The target is an ArsR family transcriptional regulator from the Asgard group: MPGMKEKLDRSEAILKKKRNTRQGLKMRNKILKYLFEAETHRATAPEIAENIDESYRVVTYHLSNMLQEKVVEKEKHSHINIWKITGLGQQTIRKWIEQNSKKD

The starting binder is a nanobody, numbered sequentially along its chain: QVQLVETGGGLVQPGGSLRLSCTASGFTVSKKQMTWYRQAPGKQRELVAVISSRGGTRNYTDSVRGRFTISRDNTKNMVYLQMNSLKPEDTAVYYCNVVSNLSWGQGTQVTVSS

Predicted starting complex, target first:
């Protein structure tokens, strides 16, 4: 598939203006897409950061917000957190992927 | 079919070292986060270590940090656990897996005893 285009549903973007910039939504979609498309649906934060080419700090910042929004959850193993996309998270990113595929 | 084979366990004295190996077949370990777990008698299986798919990061539980090192060799389709400064509480059957866990191998027994 050619390079992924970021596309925001215009109604979703309007509804999300209070909480996130377009840059913030792009980052969260990269994280969700990685988790959704990975065979595991699970990853540590360093794994995500390495594979989407973002800093650990940026990734963990967004993961903590996404946890409160219930699009991800975490499994604690001592201080190791394994992040997992939820059903709500899958619905969210699936719609985004479908919309971007149609416009290509 | 997916198969994971753990080797390298044995009987060792406290303070000793062992190197465990995990050979994967039916899939490639490249691009996968790989793990080691252990299970002591009468206890639940617990996560010990995780290595990122690119190998850039390694994470450990508190009880083994500084003593164990997870590593990978993608060209051999293998994952390793170097265990140093072994203690009696490290006695367990050790298993490797992918983070999503599809199937468990037989594991390899590590026994730390005088």
């Amino acid at each position: 598939m050619p390079g992924m285009k970021e596309k925001l549903d215009r109604s979703e973007a309007i509804l999300k203006k209070k909480r996130n910039t377009r840059q913030g939504l792009k980052m969260r979609n990269k994280i969700l897409k990685y988790l959704f498309e990975a065979e595991t649906h699970r990853a540590t934060a360093p794994e995500i950061a390495e594979n989407i080419d973002e800093s650990y700090r940026v990734v963990t910042y967004h993961l903590s917000n996404m946890l409160q929004e219930k699009v991800v959850e975490k499994e604690k193993h001592s201080h190791i957190n394994i992040w997992k996309i939820t059903g709500l998270g899958q619905q969210t990113i699936r719609k985004w992927i479908e919309q971007n595929s149609k416009k290509d | 079919q997916v198969q994971l084979v753990e080797t390298g366990g044995g009987l060792v004295q406290p303070g000793g070292s062992l190197r465990l190996s995990c050979t994967a077949s039916g899939f490639t370990v490249s691009k996968k986060q790989m793990t080691w777990y252990r299970q002591a008698p009468g206890k639940q299986r617990e996560l010990v270590a995780v290595i990122s798919s690119r190998g850039g990061t390694r994470n450990y539980t508190d009880s083994v940090r500084g003593r164990f090192t997870i590593s990978r060799d993608n060209t051999k389709n293998m994952v390793y656990l170097q265990m140093n400064s072994l203690k009696p509480e490290d006695t367990a059957v050790y298993y490797c897996n992918v983070v999503s866990n599809l199937s468990w191998g037989q594991g390899t027994q590590v026994t730390v005893s005088s």

All structures and outcomes here are computed, with each effect judged by comparing predicted interfaces and none measured.

The first mutant changes S to K at position 53 and N to M at position 59, both in the binder's CDR2. S53 hydrogen-bonds to E47 and N51 on a target helix, while N59 rests against target I80. The pair is predicted to bind worse than the starting design, which remains the parent. No reliable pose emerges, so the cause is uncertain, although lysine may be too long to replace the serine's close hydrogen bonds.

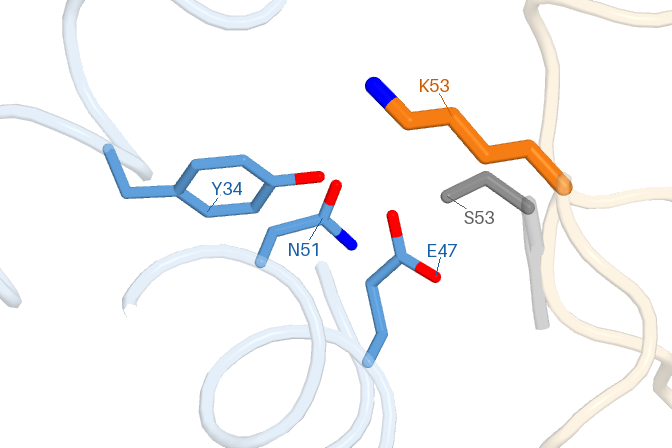
S to K at position 53, overlaid on the parent's pose, with the old side chain gray, the new one orange and target Y34, E47 and N51 blue. Throughout, dashed lines are the polar contacts of just the one model drawn; a bond that most other predictions lack is treated as absent in the text.

In CDR1, Q to Y at position 33 replaces a residue that hydrogen-bonds to the target backbone at R42 and T44 and lies against A43 and E47. The change is predicted to be damaging. The mutant cannot be placed with confidence; a rigid aromatic ring probably fits poorly where a slender polar side chain reaches the backbone.

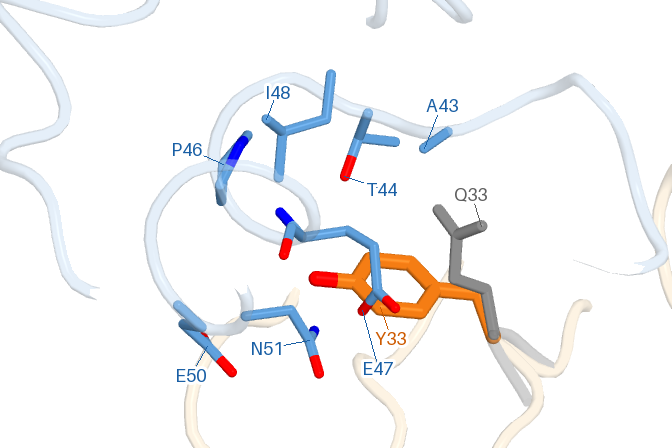
Q to Y at position 33, overlaid on the parent's pose, near target A43, T44, P46 and E47.

V to A at position 99 shortens a CDR3 side chain that leans on target R42. Predicted binding is worse, and the binding geometry is left uncertain. The valine's methyl groups may supply useful nonpolar contact with the arginine's long side chain, which alanine would be too small to keep.

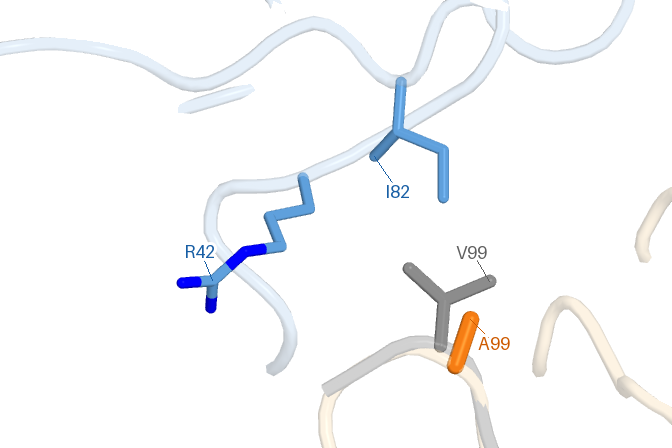
V to A at position 99, overlaid on the parent's pose, with target R42 and I82.

Two CDR2 changes come together, S to I at position 53 and G to Q at position 55. The serine bonds to target E47 and N51, and the glycine only grazes E50. This mutant is predicted to bind worse and has no dependable pose. Like the first mutant, it removes the hydroxyl at 53, a plausible shared cause that neither isolates.

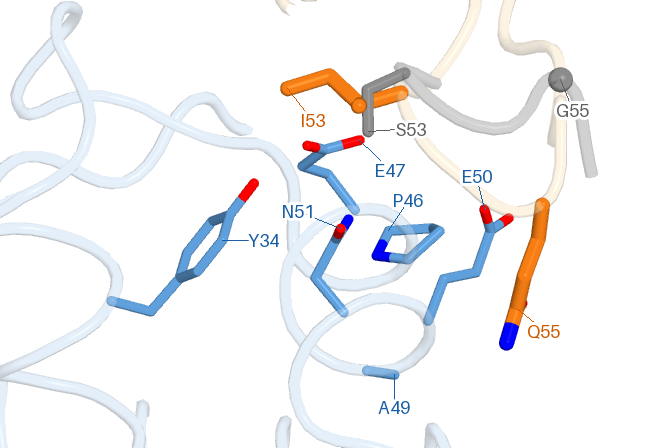
S to I at position 53 and G to Q at position 55, overlaid on the parent's pose, near target E47, E50 and N51.

In CDR3, S to H at position 100 alters a residue lying against target T40. The change is predicted to be tolerated, with binding about level, and is not kept. Histidine retains T40 and adds packing and a hydrogen bond with target R42, while binder D62 loses its backbone hydrogen bond to target S78. The gain and the loss may cancel.

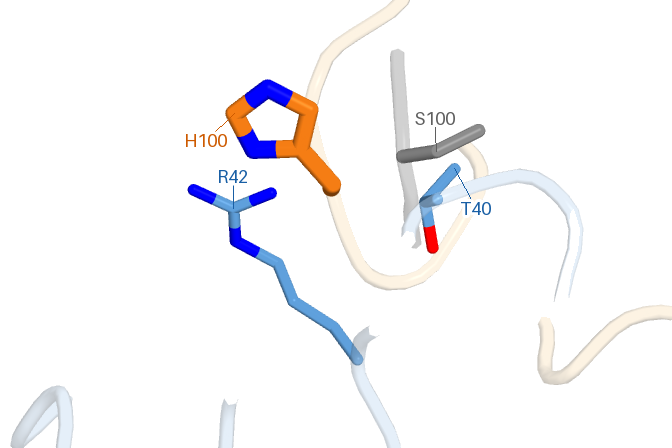
S to H at position 100, with target T40 and R42.

The next mutant combines G to N at position 55 with T to N at position 57. G55 hardly meets target E50, whereas T57, also in CDR2, hydrogen-bonds to it through both backbone and side chain and sits against target P46. The combination is predicted to be damaging. Without a trustworthy pose, disturbance of the threonine's contacts is only a likely explanation.

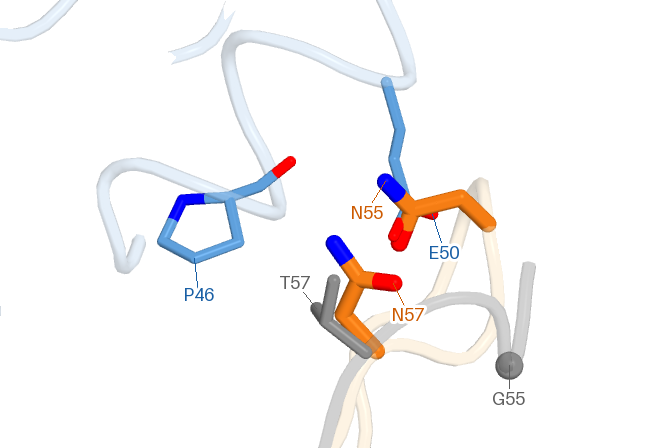
G to N at position 55 and T to N at position 57, overlaid on the parent's pose, with target P46 and E50.

Q to E at position 33 is paired with G to R at position 55. Q33 bonds to the target backbone at R42 and T44 and touches A43 and E47; G55 skims E50. The mutant is predicted to bind far better and becomes the parent. E33 hydrogen-bonds to both the backbone and side chain of target T44 and packs against T44 and E47. R55 lies along target E50 and bonds to it through its own backbone, and binder R54 gains contact with target N51. A carboxylate is a good acceptor for threonine's amide and hydroxyl, which may outweigh the like charge of nearby E47, but the credit cannot be divided between the two changes.

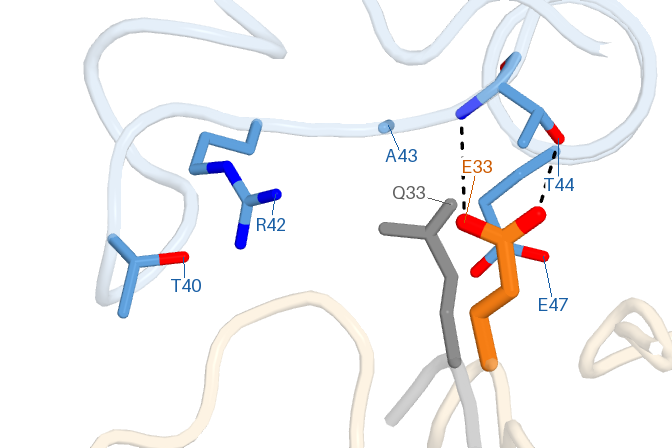
Q to E at position 33, with target T40, R42, A43, T44 and E47.

On this parent, K to H at position 32 accompanies N to Q at position 59. K32 in CDR1, initially salt-bridged to target E39, now scarcely reaches it, and N59 contacts target I80. The pair is predicted to be advantageous, and both changes carry forward. H32 makes no lasting contact, while Q59 keeps I80, adds target P46 and hydrogen-bonds to target T44. Binder V50 loses its packing with I80. The reach of glutamine's extra methylene is the likelier source of the gain, though it is not tested alone.

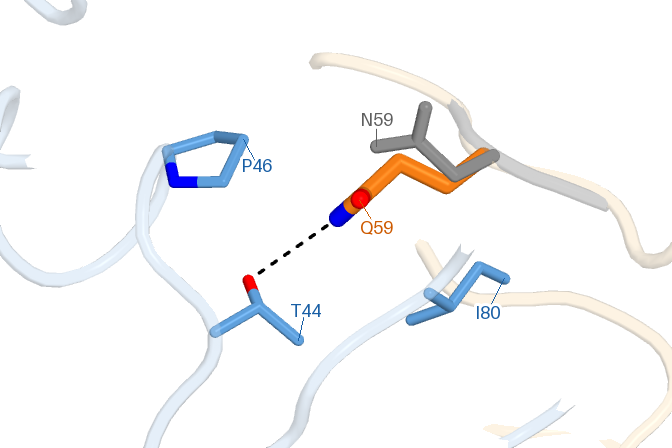
N to Q at position 59, with target T44, P46 and I80.

E to N at position 33 comes with N to R at position 101 in CDR3. E33 holds target T44 by hydrogen bonds, and N101 rests on target T40. Binding is predicted to be far worse. N33 merely packs against target E47, R101 brushes E39 and T40, and binder Q59 also loses its bond to T44. A new backbone bond from binder V99 to T40 does not make up the difference. Asparagine seems too short to sustain the network around T44.

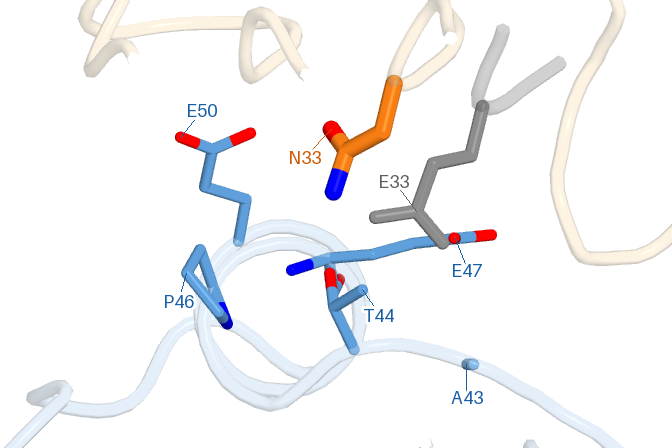
E to N at position 33, with target A43, T44, P46, E47 and E50.

Two aromatic residues enter CDR2 with S to F at position 52 and Q to Y at position 59. S52 hydrogen-bonds to target E50, and Q59 contacts target T44, P46 and I80. The changes are predicted to be severely damaging, and no credible pose is found. Either ring could crowd the interface while removing a hydrogen bond.

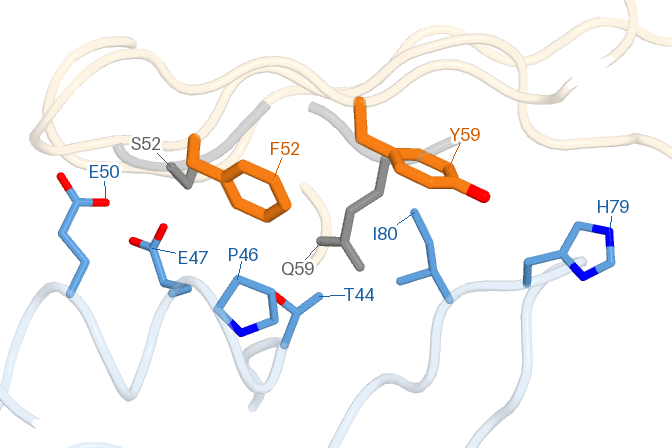
S to F at position 52 and Q to Y at position 59, near target T44, P46, E50 and I80.

R to G at position 55 and Q to N at position 59 restore two starting residues. In the parent, R55 engages target E50, and Q59 spans target T44, P46 and I80. This mutant is predicted to bind far worse. Glycine makes only glancing contact with E50 and asparagine keeps only I80, although binder V50 regains I80 too. The contacts given up at 55, at 59 or at both appear to matter considerably.

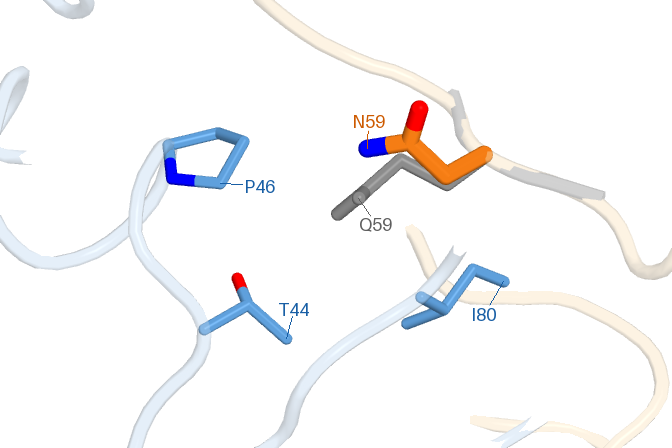
Q to N at position 59, with target T44, P46 and I80.

Neighboring serines are replaced next, S to E at position 52 and S to N at position 53. The first bonds to target E50, the second to target E47 and N51. The prediction is for much worse binding. N53 preserves the serine's hydrogen bonds, but E52 sits close to the negative charges of E47 and E50. Binder R55 gains a salt bridge to E50, while T57 loses a hydrogen bond to it and D62 loses its backbone bond to target S78. Repulsion at 52 is the most plausible cause: unlike E33, this glutamate gains no hydrogen bonds in return.

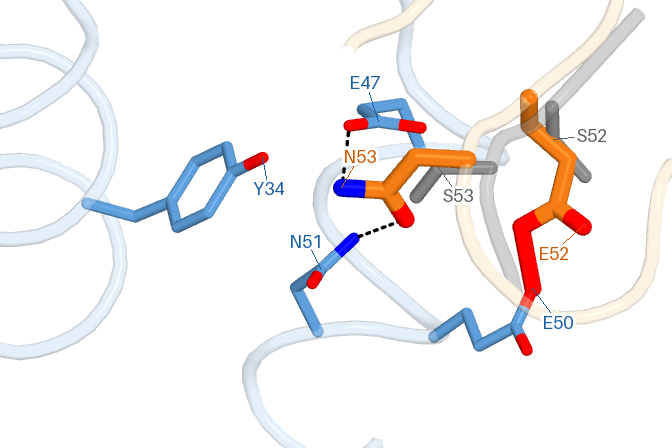
S to E at position 52 and S to N at position 53, with target Y34, E47, E50 and N51.

Another mutant joins E to Q at position 33 with Q to N at position 59, altering both residues that hydrogen-bond to target T44. It is predicted to bind far worse. Q33 still bonds to T44 and to the backbone of target R42, whereas N59 touches only I80. The visible loss is mainly at 59, though removing the charge at 33 may also contribute.

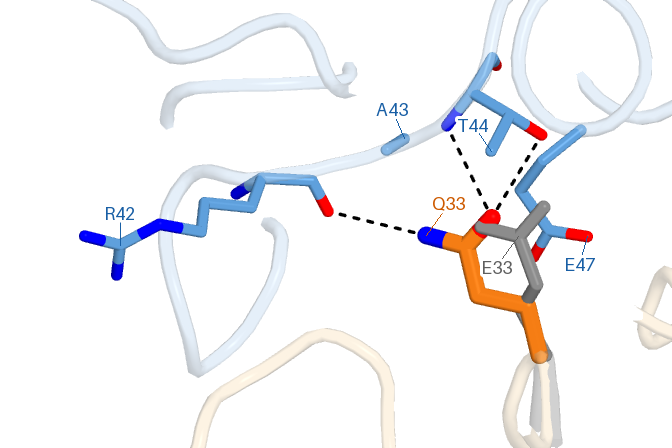
E to Q at position 33, with target R42, A43, T44 and E47.

E to Q at position 33 is then combined with R to S at position 55. The old residues bond to target T44 and E50, respectively. The pair is predicted to be highly damaging, even with Q59 in place. Q33 keeps the bonds to T44, and S55 hydrogen-bonds to E50 without the arginine's packing. Binder R54 gains a backbone bond to E50 but loses target N51, and T57 loses a bond to E50. These modest shifts do not readily explain so large a drop, which suggests that the charge at 33, the arginine at 55 or both are important.

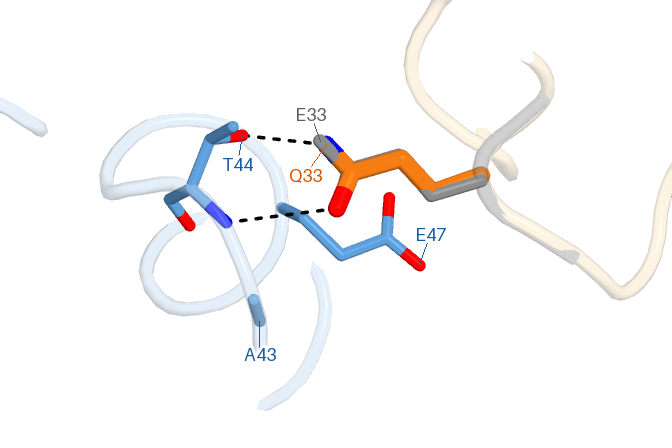
E to Q at position 33, with target A43, T44 and E47.

Q to N at position 59 is tried alongside N to S at position 101. Q59 touches target T44, P46 and I80, and N101 touches target T40. Predicted binding is far worse, with no reliable pose to inspect. Every mutant that returns 59 to asparagine suffers heavily, which points to a need for glutamine's length, although each carries a second change.

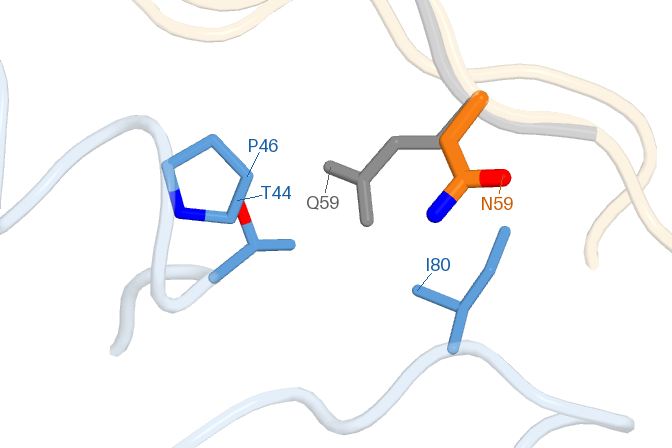
Q to N at position 59, overlaid on the parent's pose, with target T44, P46 and I80.

On its own, N to D at position 101 puts a charge on the residue resting against target T40. It is predicted to be tolerated, leaving binding essentially unchanged, and the parent stays. D101 has only a faint contact with target R42, so the packing against T40 probably contributes little.

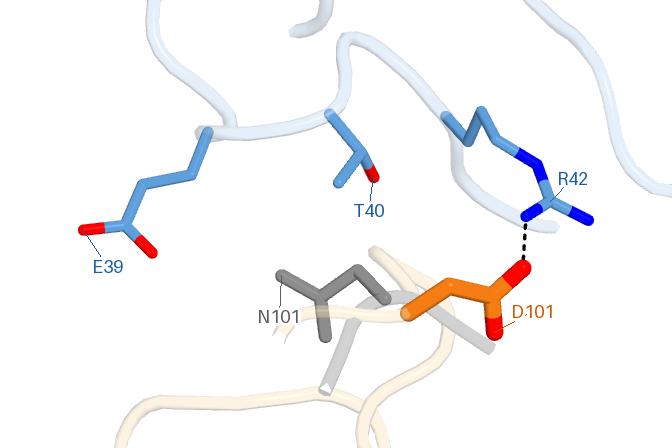
N to D at position 101, with target E39, T40 and R42.

S to G at position 100 removes a side chain that, in this parent, just brushes target R42. The mutant is predicted to bind better and becomes the parent. Glycine itself hardly contacts target T40 or R42, but neighboring V99 gains a backbone hydrogen bond to T40. Glycine's flexibility may let CDR3 settle against this target loop.

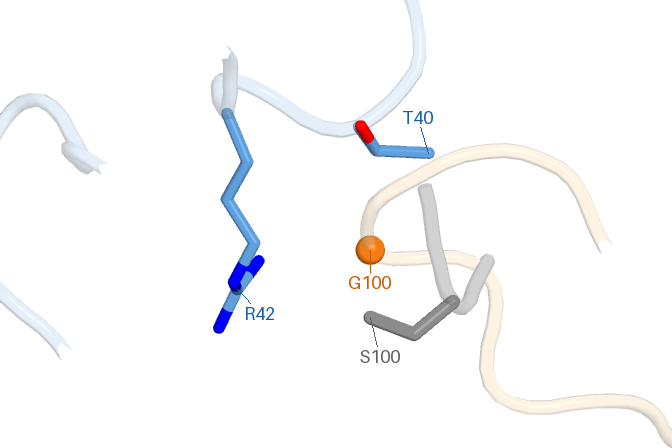
S to G at position 100, with target T40 and R42.

In CDR2, V to L at position 50 is paired with S to A at position 53. V50 lies at the edge of contact with target T44, and S53 bonds to target E47 and N51. The mutant is predicted to bind worse and is set aside. L50 reaches target I80, while A53 keeps only the backbone bond to E47. Losing the hydroxyl's hydrogen bonds probably costs more than the added packing returns.

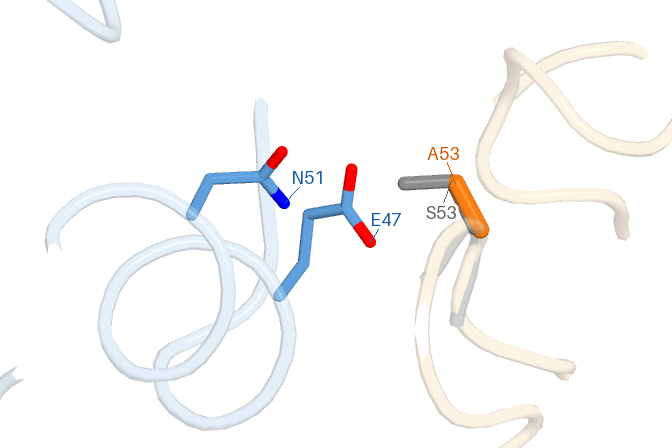
S to A at position 53, with target E47 and N51.

The best design overall carries K to H at position 32, Q to E at position 33, G to R at position 55, N to Q at position 59 and S to G at position 100. Its interface is modelled with confidence, and it is predicted to bind far better than the start.

Its sequence is: QVQLVETGGGLVQPGGSLRLSCTASGFTVSKHEMTWYRQAPGKQRELVAVISSRRGTRQYTDSVRGRFTISRDNTKNMVYLQMNSLKPEDTAVYYCNVVGNLSWGQGTQVTVSS

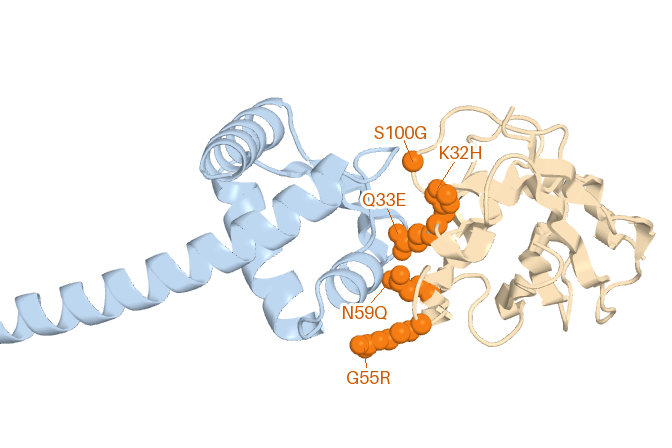
The whole final complex, with the target pale blue, the binder pale orange and side chains that differ from the start as orange spheres.

The predictions favor a binder that engages target T44 from two positions, with glutamate at 33 and glutamine at 59, both long enough to hydrogen-bond to it. Along the target helix bearing E47, E50 and N51, they favor small hydroxyl side chains at binder positions 52, 53 and 57, with R55 against E50 and R54 salt-bridged to target D53. Most of these preferences come from paired changes, so the residues are best kept as a set.

In CDR3, the favored arrangement is valine at 99, against target R42 and I82, followed by glycine at 100. Position 101 accepts aspartate, and H32 has no steady contact. Framework residues L47, T61, D62 and R65 meet the target from H77 to I80, but like R54 they are never varied, so their importance is untested.

The predictions argue against aromatic rings at 33, 52 or 59, shortening 33 or 59 to asparagine, an acid at 52, stripping the hydrogen-bonding side chain from 53, and trimming 99 to alanine. On this largely polar surface, they favor side chains with the reach and chemistry to make a particular hydrogen bond while leaving their neighbors' bonds intact.